A lone tryptophan, set in a loop between a lysine and a glutamate, marks this site on exodeoxyribonuclease III, a DNA repair enzyme. The surrounding surface mixes hydrophobic side chains with many charged ones.

The target sequence: GAPAAKAGARPGAAALFADRNRRRLPAGRIAMRLATWNVNSLKVRLPQVLQWLADNPIEVLCLQELKMDHPVFPLAEIEAAGYQAAWFGQKTYNGVAILVKNGCSLTDVVAGMPGYDDEQRRVIAASVDGVRVMCAYFVNGEAVDSPKYQYKLQWLAQLEAYVAREVAQHADFALLGDYNIAPEDRDVYDAAAWQEQVLCTTPERESFKRLIGMGLSDSFRLFNQEEKQFSWWDYRAMAFRRNLGVRIDHILITDSLKARATACIIDKVPRKWERPSDHTPVVLTLRGVV

The starting 92-residue minibinder: MDEDELNKLDVDAYENEDGKLVLIAWLEDEEYPSPELEDKTFNKVFDDEEEFDKTSEDIYKEYIDFYDDEGALRLTEEQVRKLLKKYLGVDV

The predicted pose of the binder on its target:
């Protein structure tokens, strides 16, 4: 209900906790699993998404590459599976969504990046039980001599500004998505072959470092330092069978969420399915705080 | 580009429940001009890994110039049917 009590209006209760250095407890105290998955067409992969959620009943699933126009988003099917959704779709390309398990709140939805007039629907943010969640489908860039790469660099600058504002406003913040950036040489199958190619250029990796420099941590690398741990494999050239992949799907989190992180895994099971996405889910586990 | 004549065809591979390698192809966009192919998935199961590898490589090499930047093949209906017949043994 409405906040019936003002700080000075009630005897004692609010004052008893002033000494604990927080004026208000954040709403992100439930245990929460969050995942990101570029599904390479939700129209094609909806059955796989629903199956994956049945097998993995997590609280938050961020999707990229919906490849469907906003009005045809399959809300009824997702609701039947026990999830709410916020989405930002466009025909043929791009599109992002945040799916949230029933029982969790989904509020303050913002589509796109405020202040940046961009036709490509690549970003959506929302608050889920006090955790600010941003789902992003970063620009690929194609090749360093492509105009798409110049667009990528401009887009990255805008995203960095937006993330900085969100981190300043939200102690509990997570940026999930397909970043189309392999942060380090251990994140690609052949560092020499990928040197200064799109996904691995110095400007792209410096953008990733600036995001980390805002007080964010790469959730997977909190728990796993091994080489050859990838989230994307091209359909071409039998790359998945040969493990010729890159790690470009990430979950960056603030220090307050880092303190709650207990695991982050790359779930390769769906990549082995029939008609799979070329990406696989990345799943972060946050413990609850009592 | 003659967009009305080009389909978006995905070609990939997986391992079925019997442990056999499968080449699979499907059209991404229902609005493309190939109604007999709409909503269909085409596949070929291989018992021989070397044959599978060669077929996969041959498709890639023959069609290298037809991939869009998302990895889908942009092919006319005639080209889709030729690919399916030649490499998957499907006559549609």
């Amino acid at each position: 209900g409405a906040p019936a009590a003002k700080a000075g209006a009630r005897p004692g209760a609010a004052a008893l906790f002033a000494d604990r250095n927080r004026r208000r407890l954040p709403a992100g105290r439930i245990a929460m699993r969050l995942a990101t998955w570029n599904v390479n067409s939700l129209k094609v992969r909806l059955p796989q998404v629903l199956q994956w959620l049945a097998d993995n009943p997590i609280e938050v699933l961020c999707l990229q590459e919906l490849k469907m126009d906003h009005p045809v988003f399959p809300l009824a099917e997702i609701e039947a599976a026990g999830y709410q959704a916020a989405w930002f779709g466009q025909k043929t390309y791009n599109g992002v969504a945040i799916l949230v398990k029933n029982g969790c709140s989904l509020t303050d939805v913002v589509a796109g990046m405020p202040g940046y007039d961009d036709e490509q629907r690549r970003v959506i943010a929302a608050s889920v039980d006090g955790v600010r969640v941003m789902c992003a489908y970063f620009v690929n860039g194609e090749a360093v001599d492509s105009p798409k790469y110049q667009y990528k660099l401009q887009w990255l600058a805008q995203l960095e500004a937006y993330v900085a504002r969100e981190v300043a406003q939200h102690a509990d913040f997570a940026l999930l998505g397909d970043y189309n950036i392999a942060p380090e040489d251990r994140d690609v199958y052949d560092a020499a072959a990928w040197q200064e190619q799109v996904l691995c250029t110095t400007p792209e990796r410096e953008s990733f470092k600036r995001l980390i420099g805002m007080g964010l941590s790469d959730s997977f690398r909190l728990f796993n330092q091994e080489e050859k741990q990838f989230s994307w494999w091209d359909y071409r050239a039998m790359a998945f069978r040969r493990n010729l992949g890159v790690r470009i799907d990430h979950i960056l989190i603030t220090d307050s969420l880092k303190a709650r992180a207990t695991a982050c895994i790359i779930d390769k099971v769906p990549r082995k399915w029939e008609r799979p996405s070329d990406h696989t889910p990345v799943v972060l586990t946050l413990r609850g705080v009592v | 580009m003659d967009e009305d004549e080009l389909n978006k065809l995905d070609v990939d591979a997986y391992e079925n429940e019997d442990g056999k390698l499968v080449l699979i192809a499907w059209l991404e966009d229902e609005e493309y001009p190939s109604p007999e192919l709409e909503d269909k998935t085409f596949n070929k199961v291989f018992d021989d890994e070397e044959e599978f590898d060669k077929t996969s490589e041959d498709i890639y090499k023959e069609y290298i110039d037809f991939y869009d930047d998302e990895g889908a093949l942009r092919l006319t209906e005639e080209q889709v049917r030729k690919l399916l017949k030649k490499y998957l043994g499907v006559d549609v």

Every structure and binding verdict here is a prediction from a modeled interface, with nothing measured. Each mutant is made from the best design so far, the parent, and compared with it. The first parent has no reliable bound pose.

W26Q/E70N, applied to this binder, yields a predicted looser binder. It swaps an aromatic ring on strand 2 for an amide and removes a loop charge. Neither design docks convincingly, so contacts can't explain the loss.

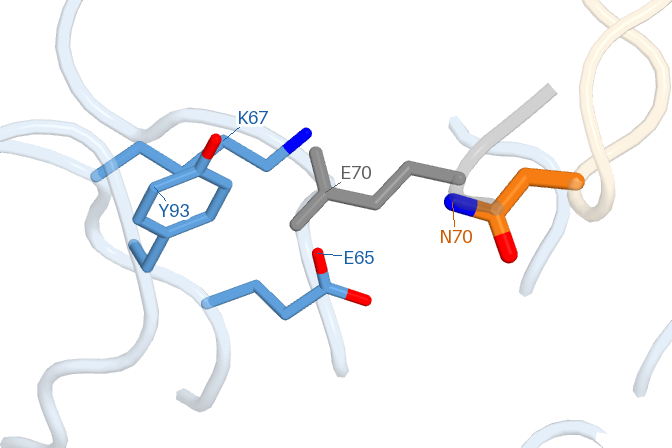
E70N, with the old side chain in gray, the new one in orange, and target E65, K67 and Y93 in blue. In every panel, a dashed line is a polar contact in that particular model; a bond that most other predictions lack is treated as absent in the text.

Compared with the parent, the binder carrying W26L shows a predicted loss of affinity. There is still no dependable pose, but since leucine is also hydrophobic, the size or shape of the indole may matter.

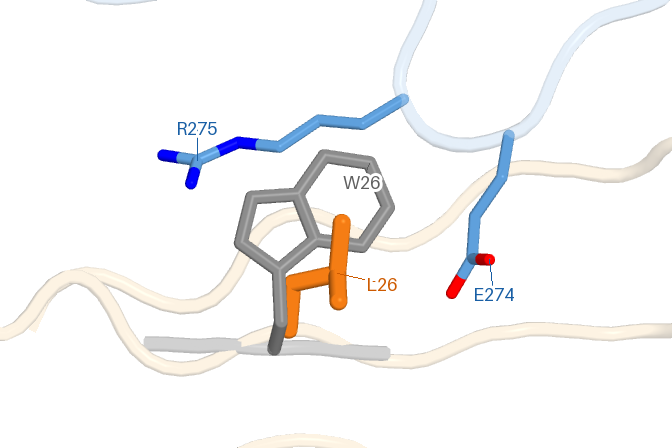
W26L near target E274 and R275, with the old binder laid onto the new pose.

D12W is probably a worse binder, going by the prediction. A small acid on strand 1 becomes a bulky aromatic, and the placement remains too uncertain to say why that hurts.

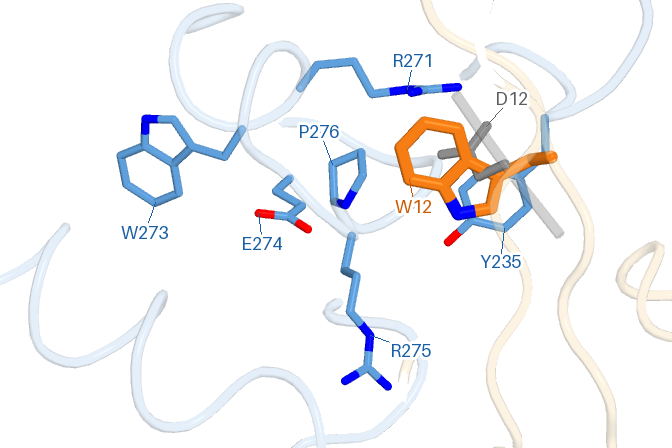
D12W among target Y235, R271, W273 and P276.

What D12E/E30K produces is weaker predicted binding. It lengthens the strand 1 acid by one methylene and reverses a loop charge. Either could be responsible, and there are no trustworthy contacts to consult.

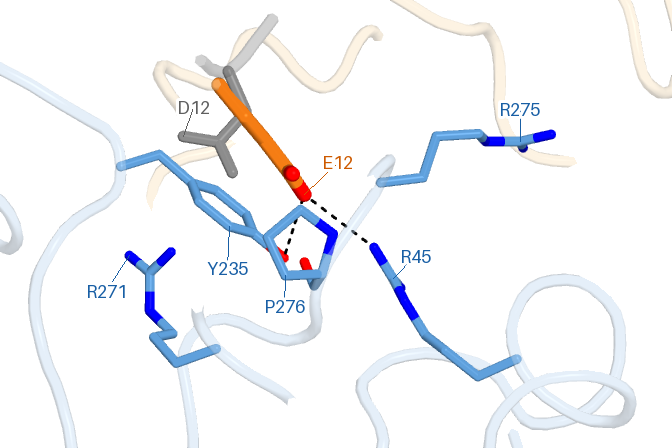
D12E with target R45, Y235, R271 and R275.

Y14M yields a far tighter binder in the model and becomes the parent. The complex now has a well-defined pose, with M14 on strand 1 resting against target K272. A flexible methionine plausibly fits along the lysine's hydrocarbon stem where a rigid tyrosine ring could not.

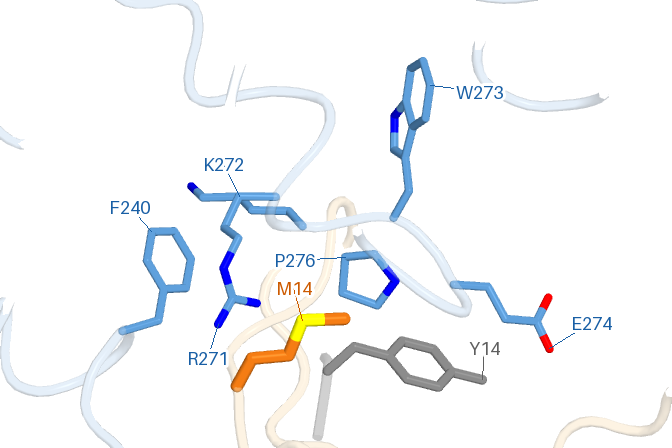
Y14M beside target F240, K272, W273 and P276.

Against that parent, S56G shows a large gain in predicted affinity and is kept. S56 on helix 1 sits against target M238, whereas glycine only grazes it, and binder Y60 now reaches target A237. Glycine usually destabilizes a helix, so the likely benefit is room for this one to settle against the target loop.

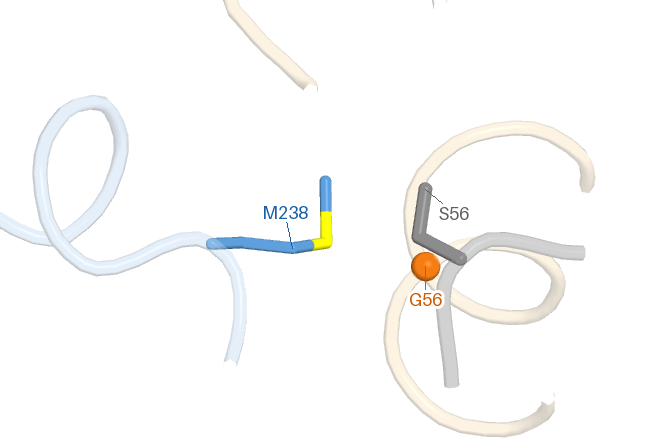
S56G next to target M238.

F52L comes out as a probable loss in modeled binding. F52 on helix 1 touches both M238 and R241 of the target, while leucine keeps only R241. Binder D29 gains a hydrogen bond to target S41, and binder D39 a salt bridge to target R275, but these apparently don't repay the lost methionine packing.

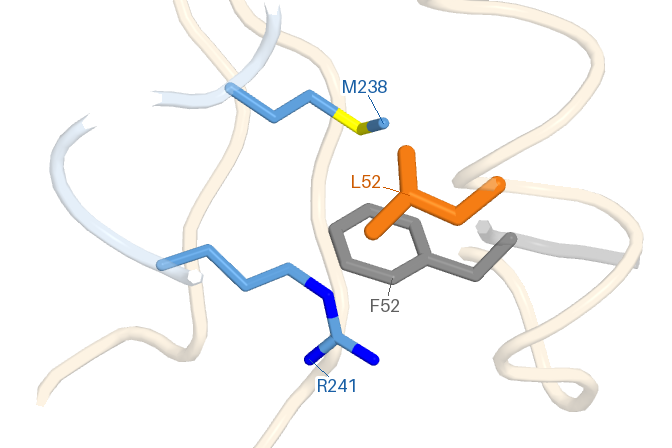
F52L with target M238 and R241.

What W26L/T41S produces is far weaker predicted binding. In the parent, W26 lies against target Y235, R275 and P276, and loop residue T41 also touches R275. The mutant no longer docks reliably. Losing the broad indole is the likelier cause, given the earlier W26L result, though T41S may contribute.

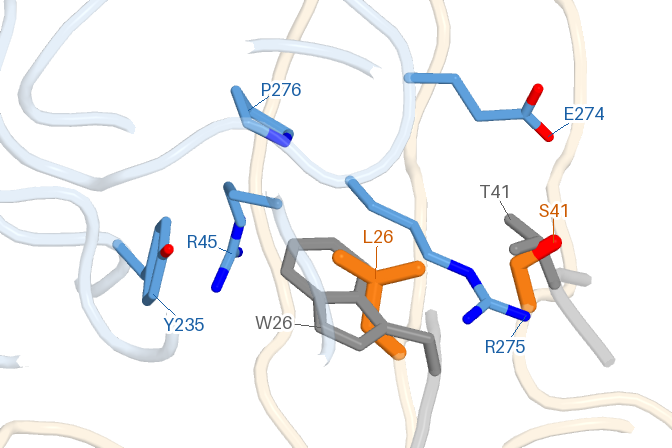
W26L/T41S laid onto the earlier design's pose, with target Y235, R275 and P276.

E70S yields a binder predicted to be about equal to the parent, and is not kept. In its loop, E70 forms a salt bridge with target K67 but also sits near the negative target E65. Serine gives up both and just brushes target D278, so the lost attraction and relieved repulsion may cancel.

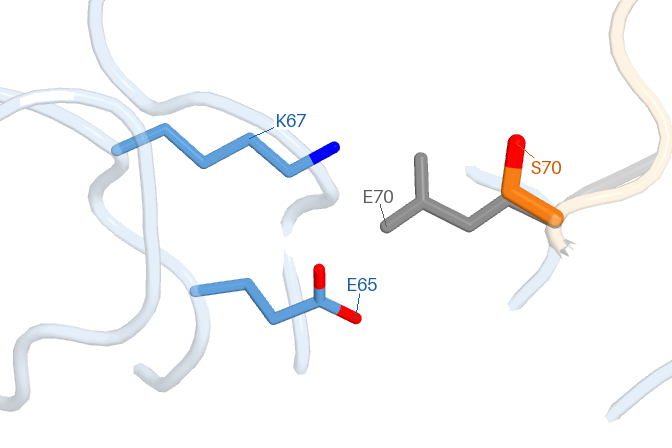
E70S near target E65 and K67.

Relative to the parent, M14I shows essentially no change in computed affinity, so methionine stays. Both side chains contact target F240 and K272, suggesting that this spot accepts a medium-sized residue whether or not it is branched.

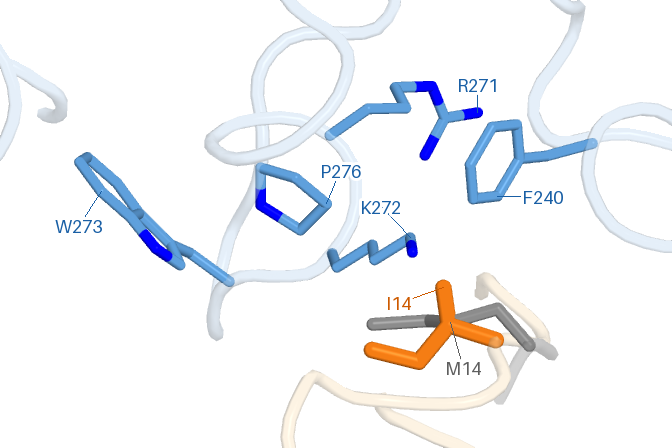
M14I with target F240, K272 and their neighbors.

The prediction for D12F is probably a much worse binder. D12 lies against target Y235 and pairs with target R271. Phenylalanine keeps Y235 and adds target P276, and binder D39 picks up target R275, but the R271 salt bridge is gone. That charge pair appears to be worth more than extra hydrophobic contact, which also fits D12W.

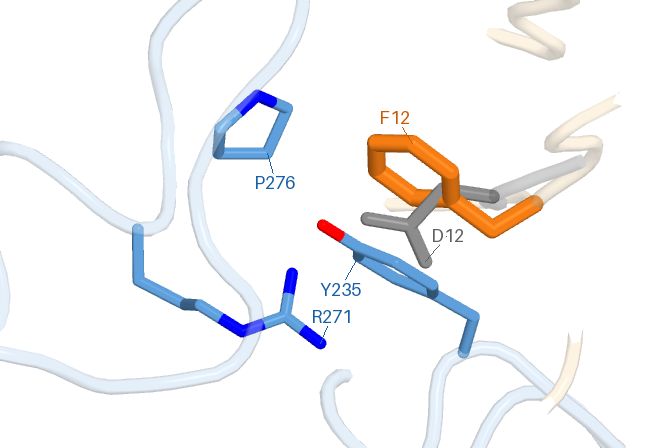
D12F among target Y235, R271 and P276.

What D69H/G71T produces is much weaker modeled binding. Loop residue D69 sits unfavorably near target E142, and G71 on strand 4 skims target D234, Y235 and R236. Neither replacement holds a steady contact, and the binder shifts. Its D39 gains target R275, but its M14, E17 and Y67 lose contacts with target K272, W273 and R236, respectively. Threonine may not fit where glycine did, although the two substitutions aren't tested apart.

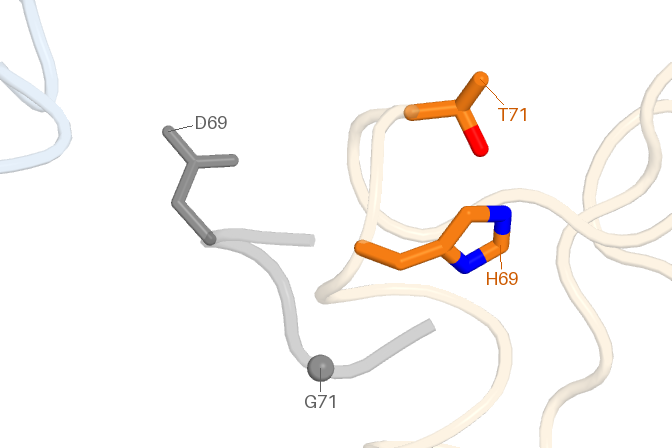
D69H/G71T, with the old binder laid onto the new pose.

K40E/D91E, applied to the parent, yields a roughly equivalent binder in the model and is dropped. Neither loop position has a lasting target contact before or after, which probably explains why even a charge reversal is tolerated.

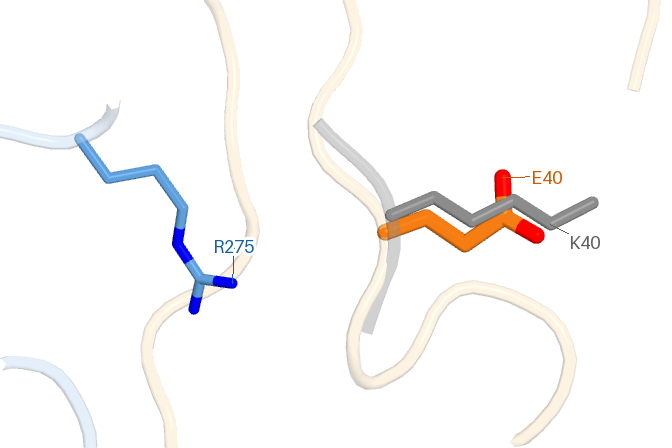
K40E with target R275.

Compared with the parent, A13W/M14W shows a loss of predicted affinity. On strand 1, position 13 extends from target M238 to F240 and R241 as well, while position 14 leaves target F240 and K272 for W273 and E274. Binder L21 and I24 gain packing too, but binder E17 loses its hydrogen bond to target W273, and binder E70 its salt bridge to target K67. The big rings seem to add surface at the expense of fit.

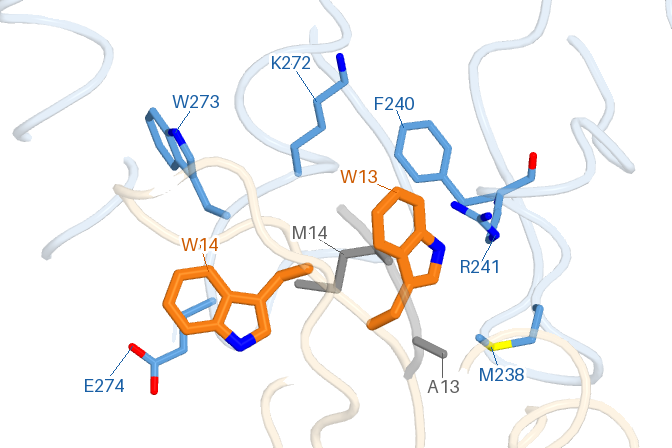
A13W/M14W near target M238, F240, W273 and E274, with the old binder laid onto the new pose.

E17V/N43K is probably a better binder by prediction, and becomes the parent. Loop position 17 trades its hydrogen bond and packing with target W273 for packing against target K272. On strand 3, N43 hardly reaches target E274, whereas the longer, positive lysine forms a salt bridge with it. Binder I24 also gains E274, while binder M14 lets go of K272. The new charge pair is an attractive explanation, but the valine could matter as much.

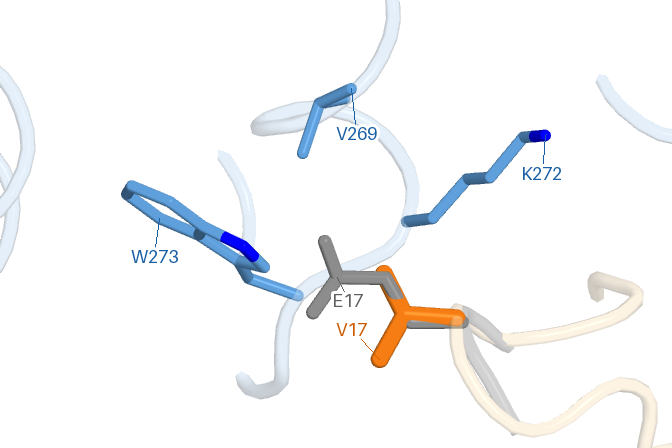
E17V beside target V269, K272 and W273.

What D10I/M14Q produces is tighter predicted binding, and both substitutions are carried forward. Position 10 on strand 1 touches target Y235 either way, though isoleucine should suit the ring better than a carboxylate. M14 contacts target F240 and P276, while Q14 contacts F240 and K272 and hydrogen bonds to the backbone of target W273. Glutamine offers similar reach with a polar tip, but neither substitution can be credited alone.

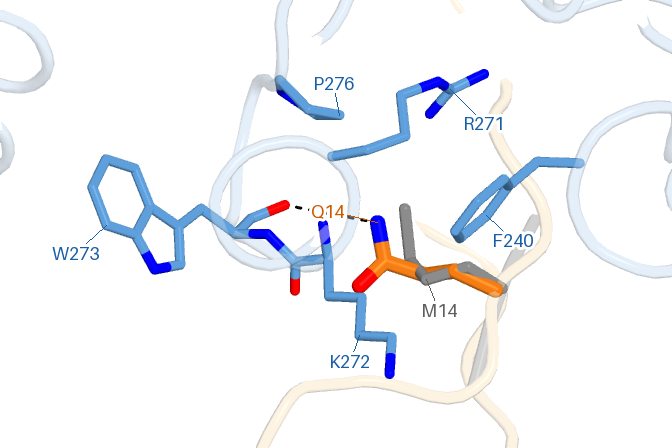
M14Q among target F240, K272, W273 and P276.

W26L, applied to this parent, yields a far looser binder in the model. W26 still spans target Y235, R275 and P276, and with leucine there is no credible pose. The gains elsewhere apparently can't stand in for the indole.

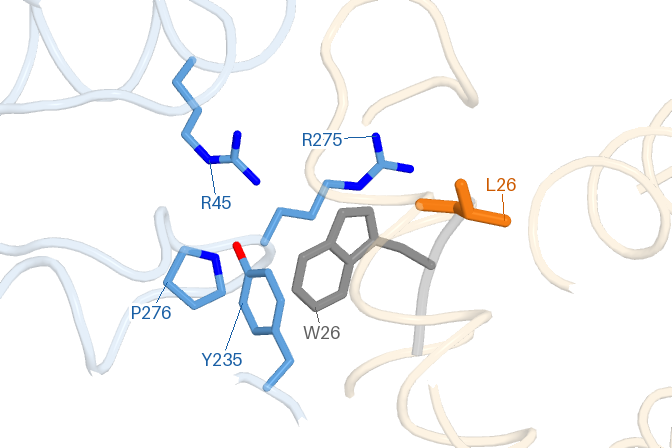
W26L laid onto the earlier design's pose, with target R45, Y235, R275 and P276.

The best design overall carries D10I/Y14M followed by M14Q at the strand 1 positions, plus E17V/N43K/S56G. It has a confidently modeled interface and is predicted to bind far better than the start.

Its sequence: MDEDELNKLIVDAQENVDGKLVLIAWLEDEEYPSPELEDKTFKKVFDDEEEFDKTGEDIYKEYIDFYDDEGALRLTEEQVRKLLKKYLGVDV

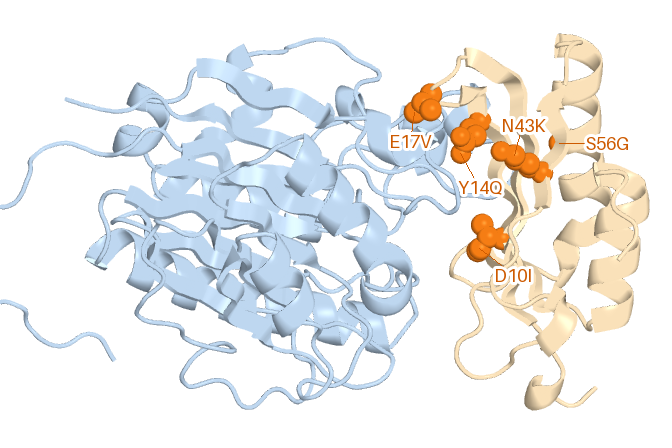
The final complex, with the target in pale blue, the binder in pale orange, and side chains that differ from the start as orange spheres.

For this target, the predictions favor a tryptophan at binder position 26 across target Y235, R275 and P276, and an aspartate at 12 to pair with target R271. At 14 they favor a medium-sized, nonaromatic side chain against target F240 and K272. Along helix 1 they prefer phenylalanine at 52 and glycine at 56 around target M238, while binder E49 and D53 form salt bridges with target R241. Two further preferences are supported only as pairs: isoleucine at 10 with glutamine at 14, and valine at 17 with a lysine at 43 facing target E274.

The models tolerate serine at binder position 70, and glutamates at 40 and 91 together. They argue against shrinking the aromatics at 26 or 52, putting large rings at 12 or 14, and replacing D69 and G71 together with bulkier residues.